# A nanobody interface with Providencia excisionase

The target, an excisionase from Providencia: MKTVWIDEKSFLEMAQIGWIDYNNARLDDNKLLGIELPPRKKFPNHTYLKMTLADVTRFINDYNEAKKNQHD

The starting binder, a nanobody (VHH): QVQLVESGGGLVQAGGSLRLSCAASGRTSILNLFGWFRQAPGKERESVAAIIASTGSTHYADSVKGRFTISRDNSKNTVYLQMNSLKPEDTAVYYCAAIFRSSSPGGPAYVYWGQGTQVTVSS

The two are predicted to dock like this:
């Protein structure tokens, strides 16, 4: 693997995103608060889908910025 | 407010070793992950190693597997990168990264970056 890969469980814990909201977004437009979720890849001999650490860190930064712009 | 400070970079001959350290200062957040990234001149920053705090599991890019080892000192919020069998293509600025989360359910998570430490491997 050319880079570091992180599984979905670790991603959701790090980003503090619930499974329900995540799964709904993946089934809909692949976005949370307008921010594209990290691309996933299935690896041979692995049960779980993975995302690059670079994409995860970028998503977390963008998602937090989008949360600040909410009118709550 | 977490600050990450890298140390341990320098100039080394090919085949040599270096140990990088990254100390996180600041409190009140829960650690999710430490990672090491690197950026060579004219290239994009790439991740090379990560350690997940909840499980202790380690992850590596193929280019460094078997040569680099990430580890952490749980008592100090410090992460290390042991770099062995260094090659000229390992020459880069190495950045420590950390992800911390709020203790509140559904609260924010934050990514922090160090300022980088230069590693130069001469042939």
């Amino acid at each position: 693997m050319k880079t570091v890969w992180i599984d979905e469980k670790s991603f959701l814990e790090m980003a503090q995103i619930g499974w329900i909201d995540y799964n709904n977004a993946r089934l809909d437009d692949n976005k949370l608060l307008g921010i594209e979720l990290p691309p996933r890849k299935k690896f041979p001999n692995h049960t779980y889908l993975k995302m690059t650490l670079a994409d995860v860190t970028r998503f977390i930064n963008d998602y937090n910025e989008a949360k600040k712009n909410q009118h709550d | 407010q977490v600050q990450l400070v890298e140390s341990g970079g320098g100039l080394v001959q090919a085949g040599g070793s270096l140990r990088l350290s990254c100390a996180a200062s600041g409190r009140t957040s829960i650690l999710n992950l430490f990672g090491w990234f690197r950026q060579a001149p004219g290239k994009e920053r790439e991740s090379v190693a990560a350690i997940i705090a909840s499980t202790g599991s380690t992850h590596y890019a193929d280019s460094v597997k078997g040569r680099f080892t990430i580890s952490r000192d749980n008592s100090k919020n410090t992460v290390y990168l042991q770099m062995n069998s260094l090659k000229p293509e390992d020459t880069a600025v190495y950045y420590c990264a950390a992800i911390f989360r709020s203790s509140s359910p559904g609260g924010p998570a934050y990514v922090y970056w160090g300022q980088g430490t230069q590693v130069t491997v001469s042939s």

The site on the target combined nonpolar helical residues (Met14, Ala15, Leu53, Ile60) with polar ones, including the loop residue Gln16 and the helical Asn64. The nanobody engaged it through its framework and its binding loops, CDR1, CDR2 and CDR3. Numbering runs sequentially along each chain and follows no antibody scheme.

All structures and binding effects described here were computed, not measured. Each mutant was built from, and compared with, the best design so far, called the template.

## The loops around target Met14 and Ile60

The first mutant combined N32V, L33P, I99M and S104I, and the predicted effect was negative. In the template, binder Asn32, Leu33 and Ile99 all lay against target Met14. The mutant could not be placed reliably, so its contacts were unknown, though proline may have distorted CDR1.

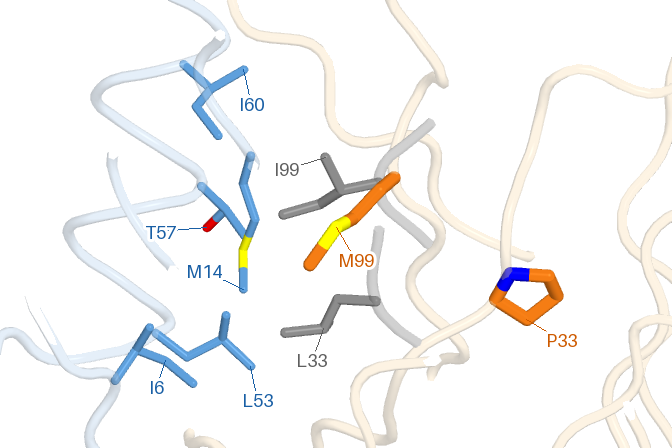
I99M and L33P are overlaid on the template pose near target Met14, Leu53 and Ile60, with old side chains gray, new ones orange and target residues blue. Throughout, dashed lines are the polar contacts of just the one model drawn; the text goes by what most predictions agree on, which may be fewer bonds.

The CDR3 pair P108Y and V111N was computed to be strongly unfavorable. Binder Pro108 had only grazed the target, whereas Val111 had rested on target Thr57 and Ile60. No dependable pose emerged, but a polar amide plausibly suited that surface less than valine.

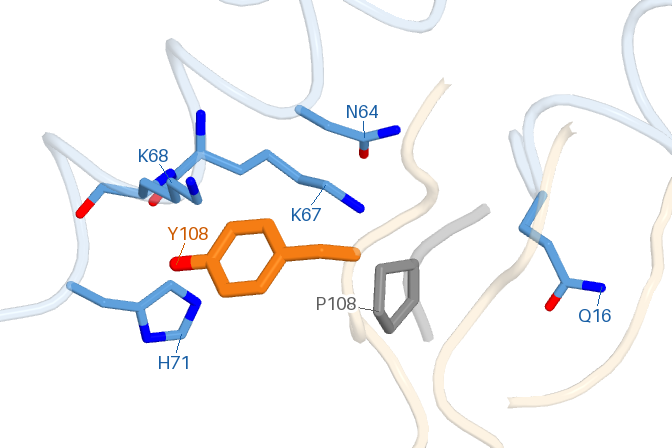
P108Y is shown with target Gln16, Asn64 and Lys67.

With A109R and V111Q, the design came out far behind in the prediction. Binder Ala109 had sat against target Ala15. Long polar side chains replaced compact nonpolar ones, perhaps explaining why the binding geometry became uncertain.

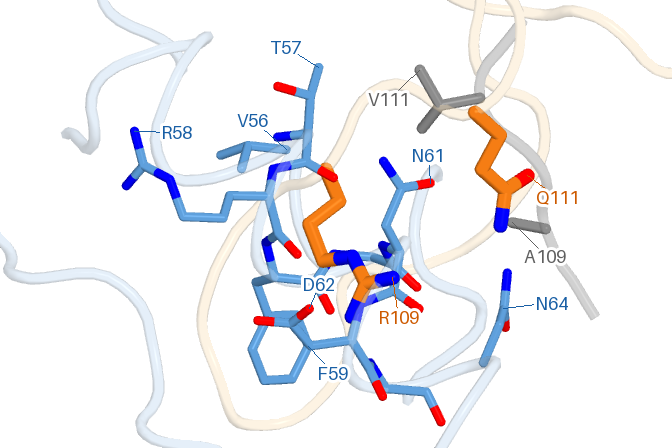
A109R and V111Q are overlaid on the template pose beside target Thr57, Ile60 and Asn64.

G106L with A109V had a large negative predicted effect. Binder Gly106 had only brushed target Gln16 and Lys67. Lost loop flexibility or crowding at target Ala15 could have been responsible, but no reliable structure distinguished them.

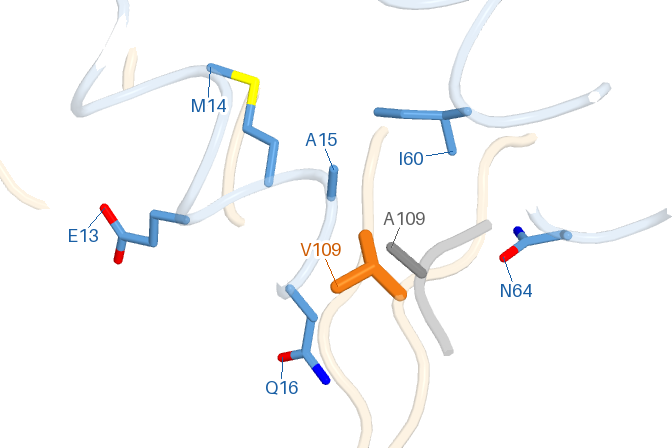
A109V is overlaid on the template pose near target Ala15 and Ile60.

The combination R101G, G107N, Y110N and V111N was computed to be highly unfavorable. It removed binder side chains that had met target Gln16 (Arg101) and Ile60 (Val111), possibly loosening both ends of CDR3. Its own contacts remained unresolved.

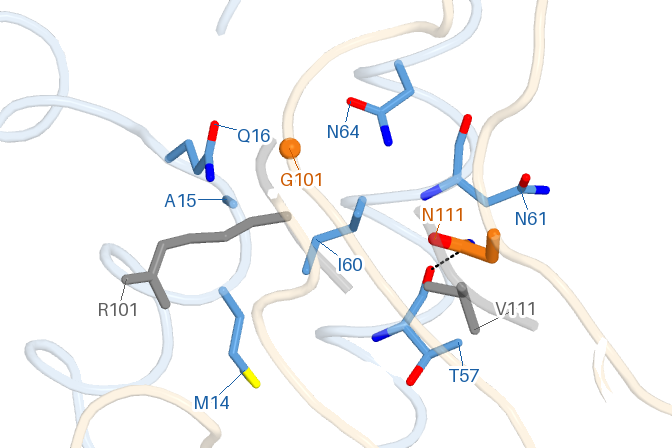
V111N and R101G appear with target Gln16, Thr57 and Ile60.

A mutant carrying N32A, I99V, G106A and A109L fell far behind in the prediction and lacked a trustworthy pose. Binder Ile99 had bridged target Met14 and Ile60. Valine may have been too short there, or leucine too large at 109.

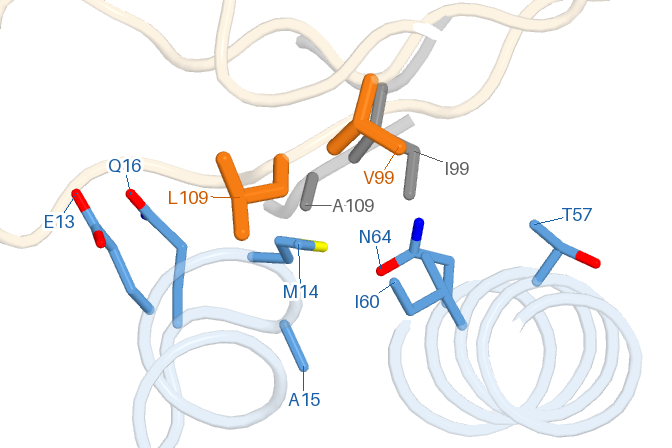
A109L and I99V are overlaid on the template pose near target Met14, Ala15 and Ile60.

For N32T, I99N, S102T and V111L, the predicted effect was strongly negative. The complex was poorly defined, but exchanging binder Ile99 for asparagine probably sacrificed hydrophobic contact with target Met14 and Ile60.

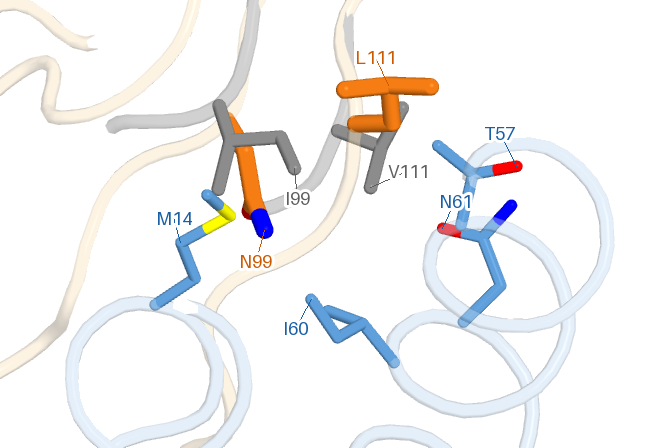
V111L and I99N are overlaid on the template pose beside target Met14, Thr57 and Ile60.

Together, L33T, I52A, S54D and S102G were computed to be very unfavorable. Binder Leu33 had covered target Met14 and Leu53, and Ser54 in CDR2 had hydrogen-bonded to target Glu13. Lost packing and repulsion between Asp54 and Glu13 were plausible causes, without a dependable structure to confirm either.

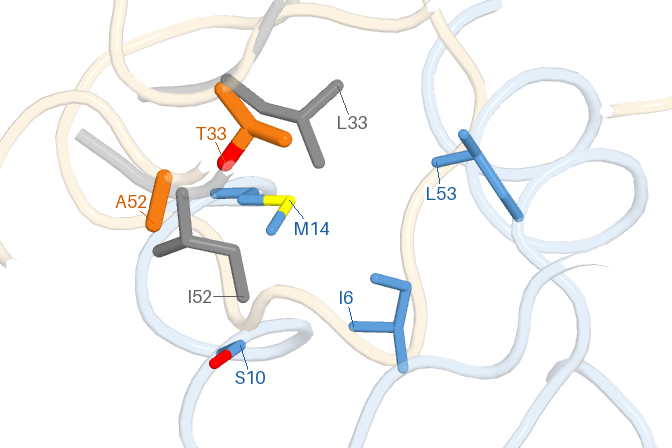
L33T and I52A are overlaid on the template pose near target Ile6, Met14 and Leu53.

The conservative pair S102T and V111I came out behind in the prediction, with no settled placement. Each substitution added just one carbon, near target Gln16 and Ile60 respectively, suggesting that at least one position was sensitive to shape.

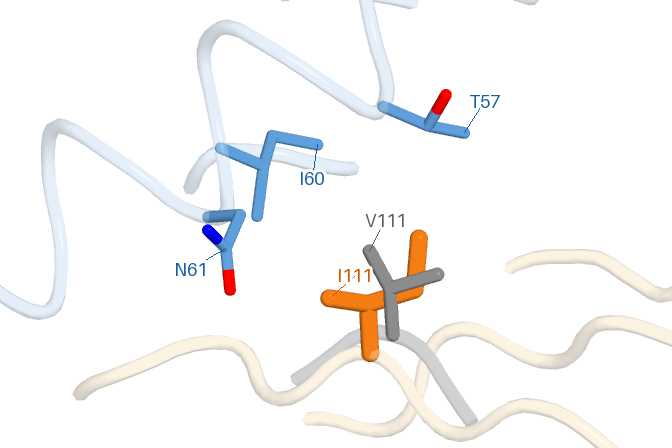
V111I is shown with target Thr57, Ile60 and Asn61.

N32I with A50R was computed to be strongly unfavorable. Binder Ala50 in CDR2 had lightly touched target Val4 and Leu53. The new arrangement was uncertain, but a long, charged arginine probably fitted poorly beside these nonpolar residues.

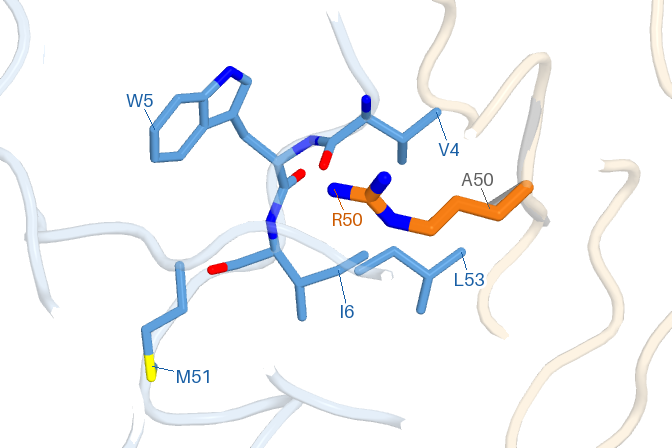
A50R is overlaid on the template pose near target Val4, Ile6 and Leu53.

## The rim at target Glu13 and Gln16

N32G with G107S had a positive predicted effect, and this mutant became the template. Binder Gly32 gave up asparagine's hydrogen bond to the target Met14 backbone, while Ser107 kept a backbone hydrogen bond to target Gln16. These contacts did not explain the gain.

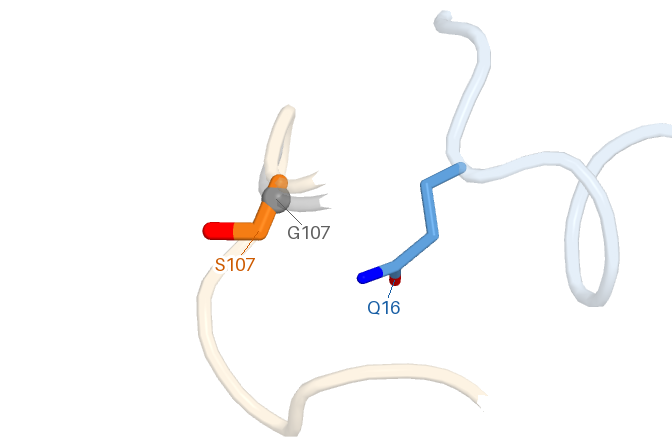
G107S is shown beside target Gln16.

S104I with A109H came out far behind in the prediction. In the new template, binder Ser104 grazed target Gln16, and the Ala109 backbone hydrogen-bonded to target Asn64. Histidine's ring may have displaced that segment, although the mutant could not be positioned reliably.

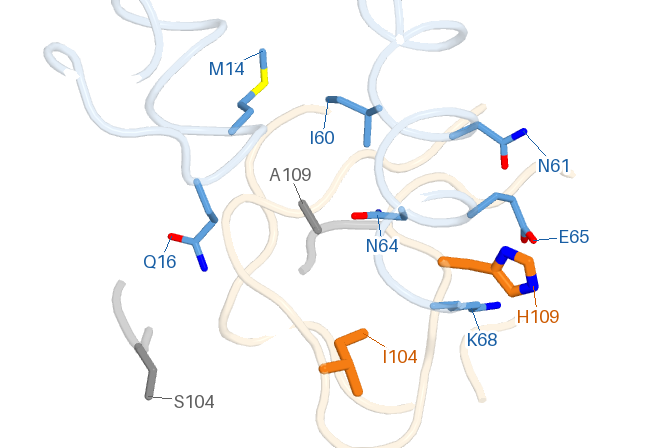
A109H and S104I are overlaid on the template pose near target Gln16, Ile60 and Asn64.

The set S29G, F34M, S54F and Y110T was computed to be favorable and was carried forward. Binder Phe54 traded serine's hydrogen bond for packing against target Glu13 and Met14, and Thr110 hydrogen-bonded to target Asn64, which tyrosine had scarcely touched. Binder Pro108 settled against target Lys67, while Ser107 lost its bond to Gln16. Positions 29 and 34 made no persistent contact, so the aromatic packing and new hydrogen bond were likelier contributors, though neither was isolated.

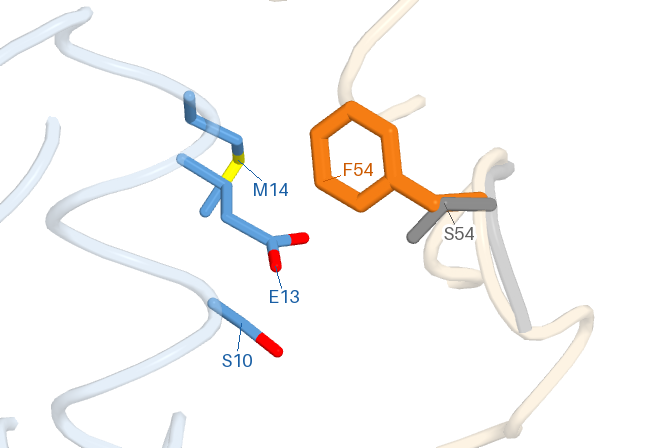
S54F appears with target Ser10, Glu13 and Met14.

For R101Q and S102Q, the predicted effect was strongly negative. Binder Arg101 had hydrogen-bonded to the target Glu13 backbone and lain along Met14 and Gln16, while the Ser102 backbone bonded to Gln16. No clear pose resulted; glutamine perhaps lacked arginine's reach.

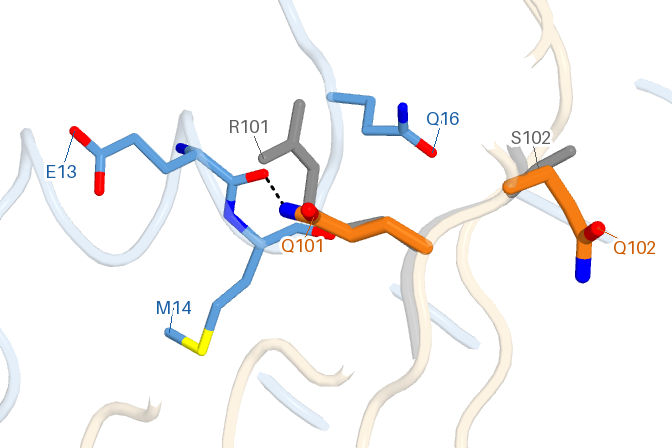
R101Q and S102Q appear with target Glu13, Met14 and Gln16.

## CDR3 between target Gln16 and Asn64

The mutant with F54L, S102A, T110F and V111T finished far behind in the prediction. Binder Leu54 and Arg101 no longer packed against target Met14, nor Pro108 against Lys67, and Ala102 lost the bond to Gln16. Binder Phe110 rested on target Asn64 without hydrogen bonding. Binder Thr111 gained hydrogen bonds to target Asn61 but lost the packing on Ile60. The new polar contacts apparently could not offset the losses.

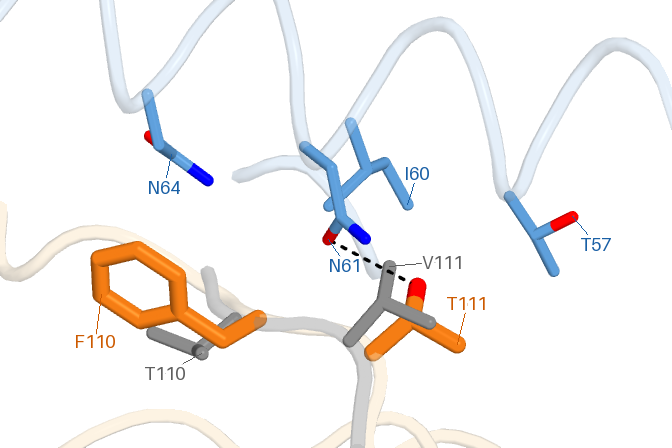
V111T and T110F are shown with target Thr57, Ile60, Asn61 and Asn64.

F54H, R101L, S102L and V111S were jointly computed to be highly unfavorable, and no reliable complex emerged. The binder side chains at 54 and 111, facing target Met14 and Ile60, became more polar, and leucine could not supply Arg101's hydrogen bond. Any of these changes might have mattered.

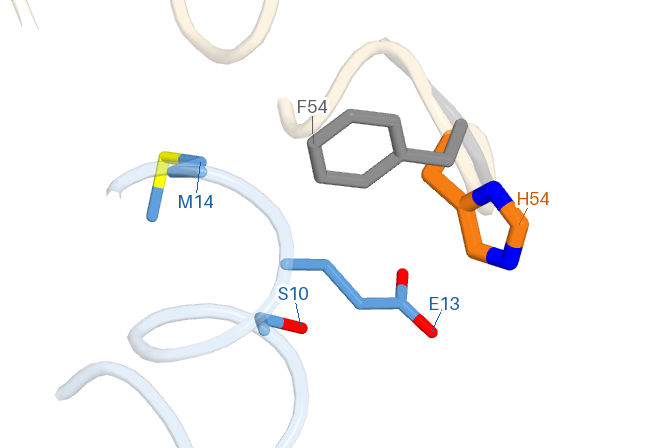
F54H is overlaid on the template pose near target Ser10, Glu13 and Met14.

With I30S, S102N and P108G, the design came out ahead in the prediction and became the template. Binder Asn102 kept the backbone bond to target Gln16 and added a hydrogen bond to Asn64, although Ala109 lost its own. Binder Gly108 gave up proline's packing on target Asn64 and Lys67, but its backbone and that of Gly106 now bonded to Gln16. Glycine's flexibility may have let the loop wrap around that amide. Position 30 made no steady contact.

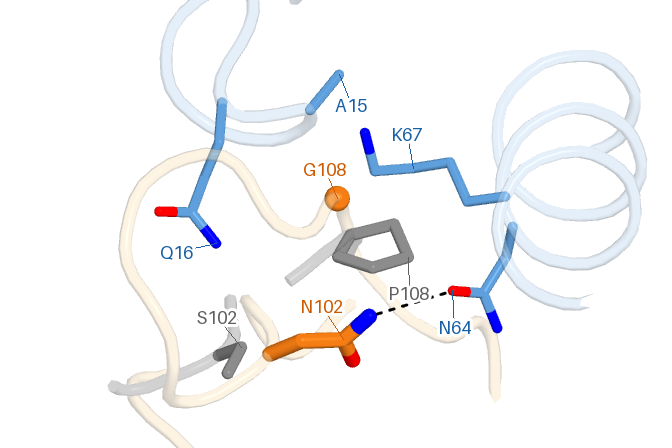
P108G and S102N appear with target Gln16, Asn64 and Lys67.

A50L with A109S had a large negative predicted effect. Both binder alanines had lightly touched largely nonpolar surfaces, Ala50 at target Val4 and Leu53, and Ala109 around Ala15 and Ile60. Added bulk or a buried hydroxyl may have interfered, but the mutant's contacts were undetermined.

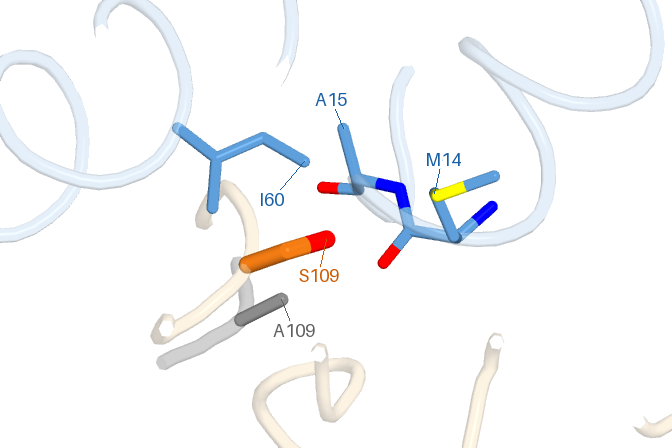
A109S is overlaid on the template pose beside target Met14, Ala15 and Ile60.

S107G, G108P and T110Y, all returns to starting residues, were computed to be strongly unfavorable. Binder Pro108 and Tyr110 leaned on target Asn64, but Asn102 lost its hydrogen bond there, and positions 106 and 108 lost their backbone bonds to target Gln16. This suggested that the polar network mattered more than the packing that replaced it.

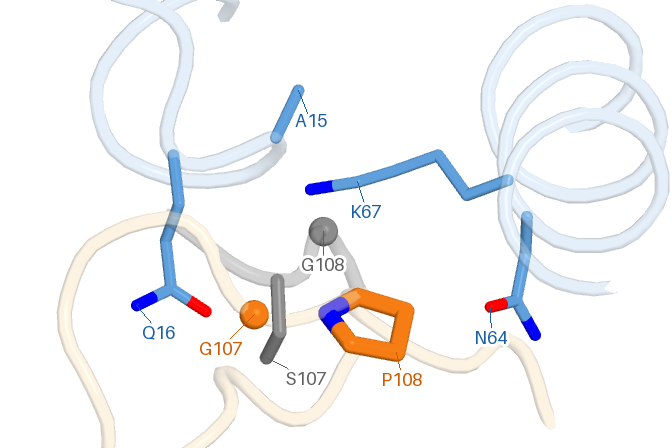
G108P and S107G are shown with target Gln16, Asn64 and Lys67.

## The whole interface

The best design was the template carrying S29G, I30S, N32G, F34M, S54F, S102N, G107S, P108G and Y110T. It came out far ahead of the start in the prediction, with a confidently modelled interface.

Its sequence: QVQLVESGGGLVQAGGSLRLSCAASGRTGSLGLMGWFRQAPGKERESVAAIIAFTGSTHYADSVKGRFTISRDNSKNTVYLQMNSLKPEDTAVYYCAAIFRNSSPGSGATVYWGQGTQVTVSS

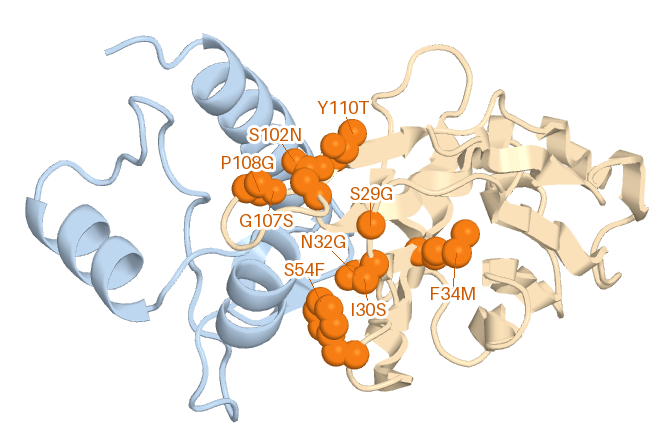
The final complex is shown with the target pale blue, the binder pale orange and side chains that differ from the start as orange spheres.

The predictions favored nonpolar binder side chains over the target's helices: Leu33, Phe54 and Ile99 around Met14, Ile99 and Val111 on Ile60, and framework Phe37 on Leu53 and Ala54. Nearby, binder Ser47 hydrogen-bonded to target Thr3 and Val4, while Ile52 and His59 covered target Ile6.

At the polar edge, they favored a long Arg101 reaching the target Glu13 backbone, an Asn102 amide at target Asn64, and glycines at 106 and 108 offering their backbones to target Gln16.

They disfavored every mutant that enlarged binder Ala50 or Ala109, or replaced Leu33, Ile99, Arg101 or Val111. Because substitutions always came in groups, these patterns did not establish individual effects. Overall, the predictions favored preserving the close-fitting nonpolar core and refining the packing and hydrogen bonds around it.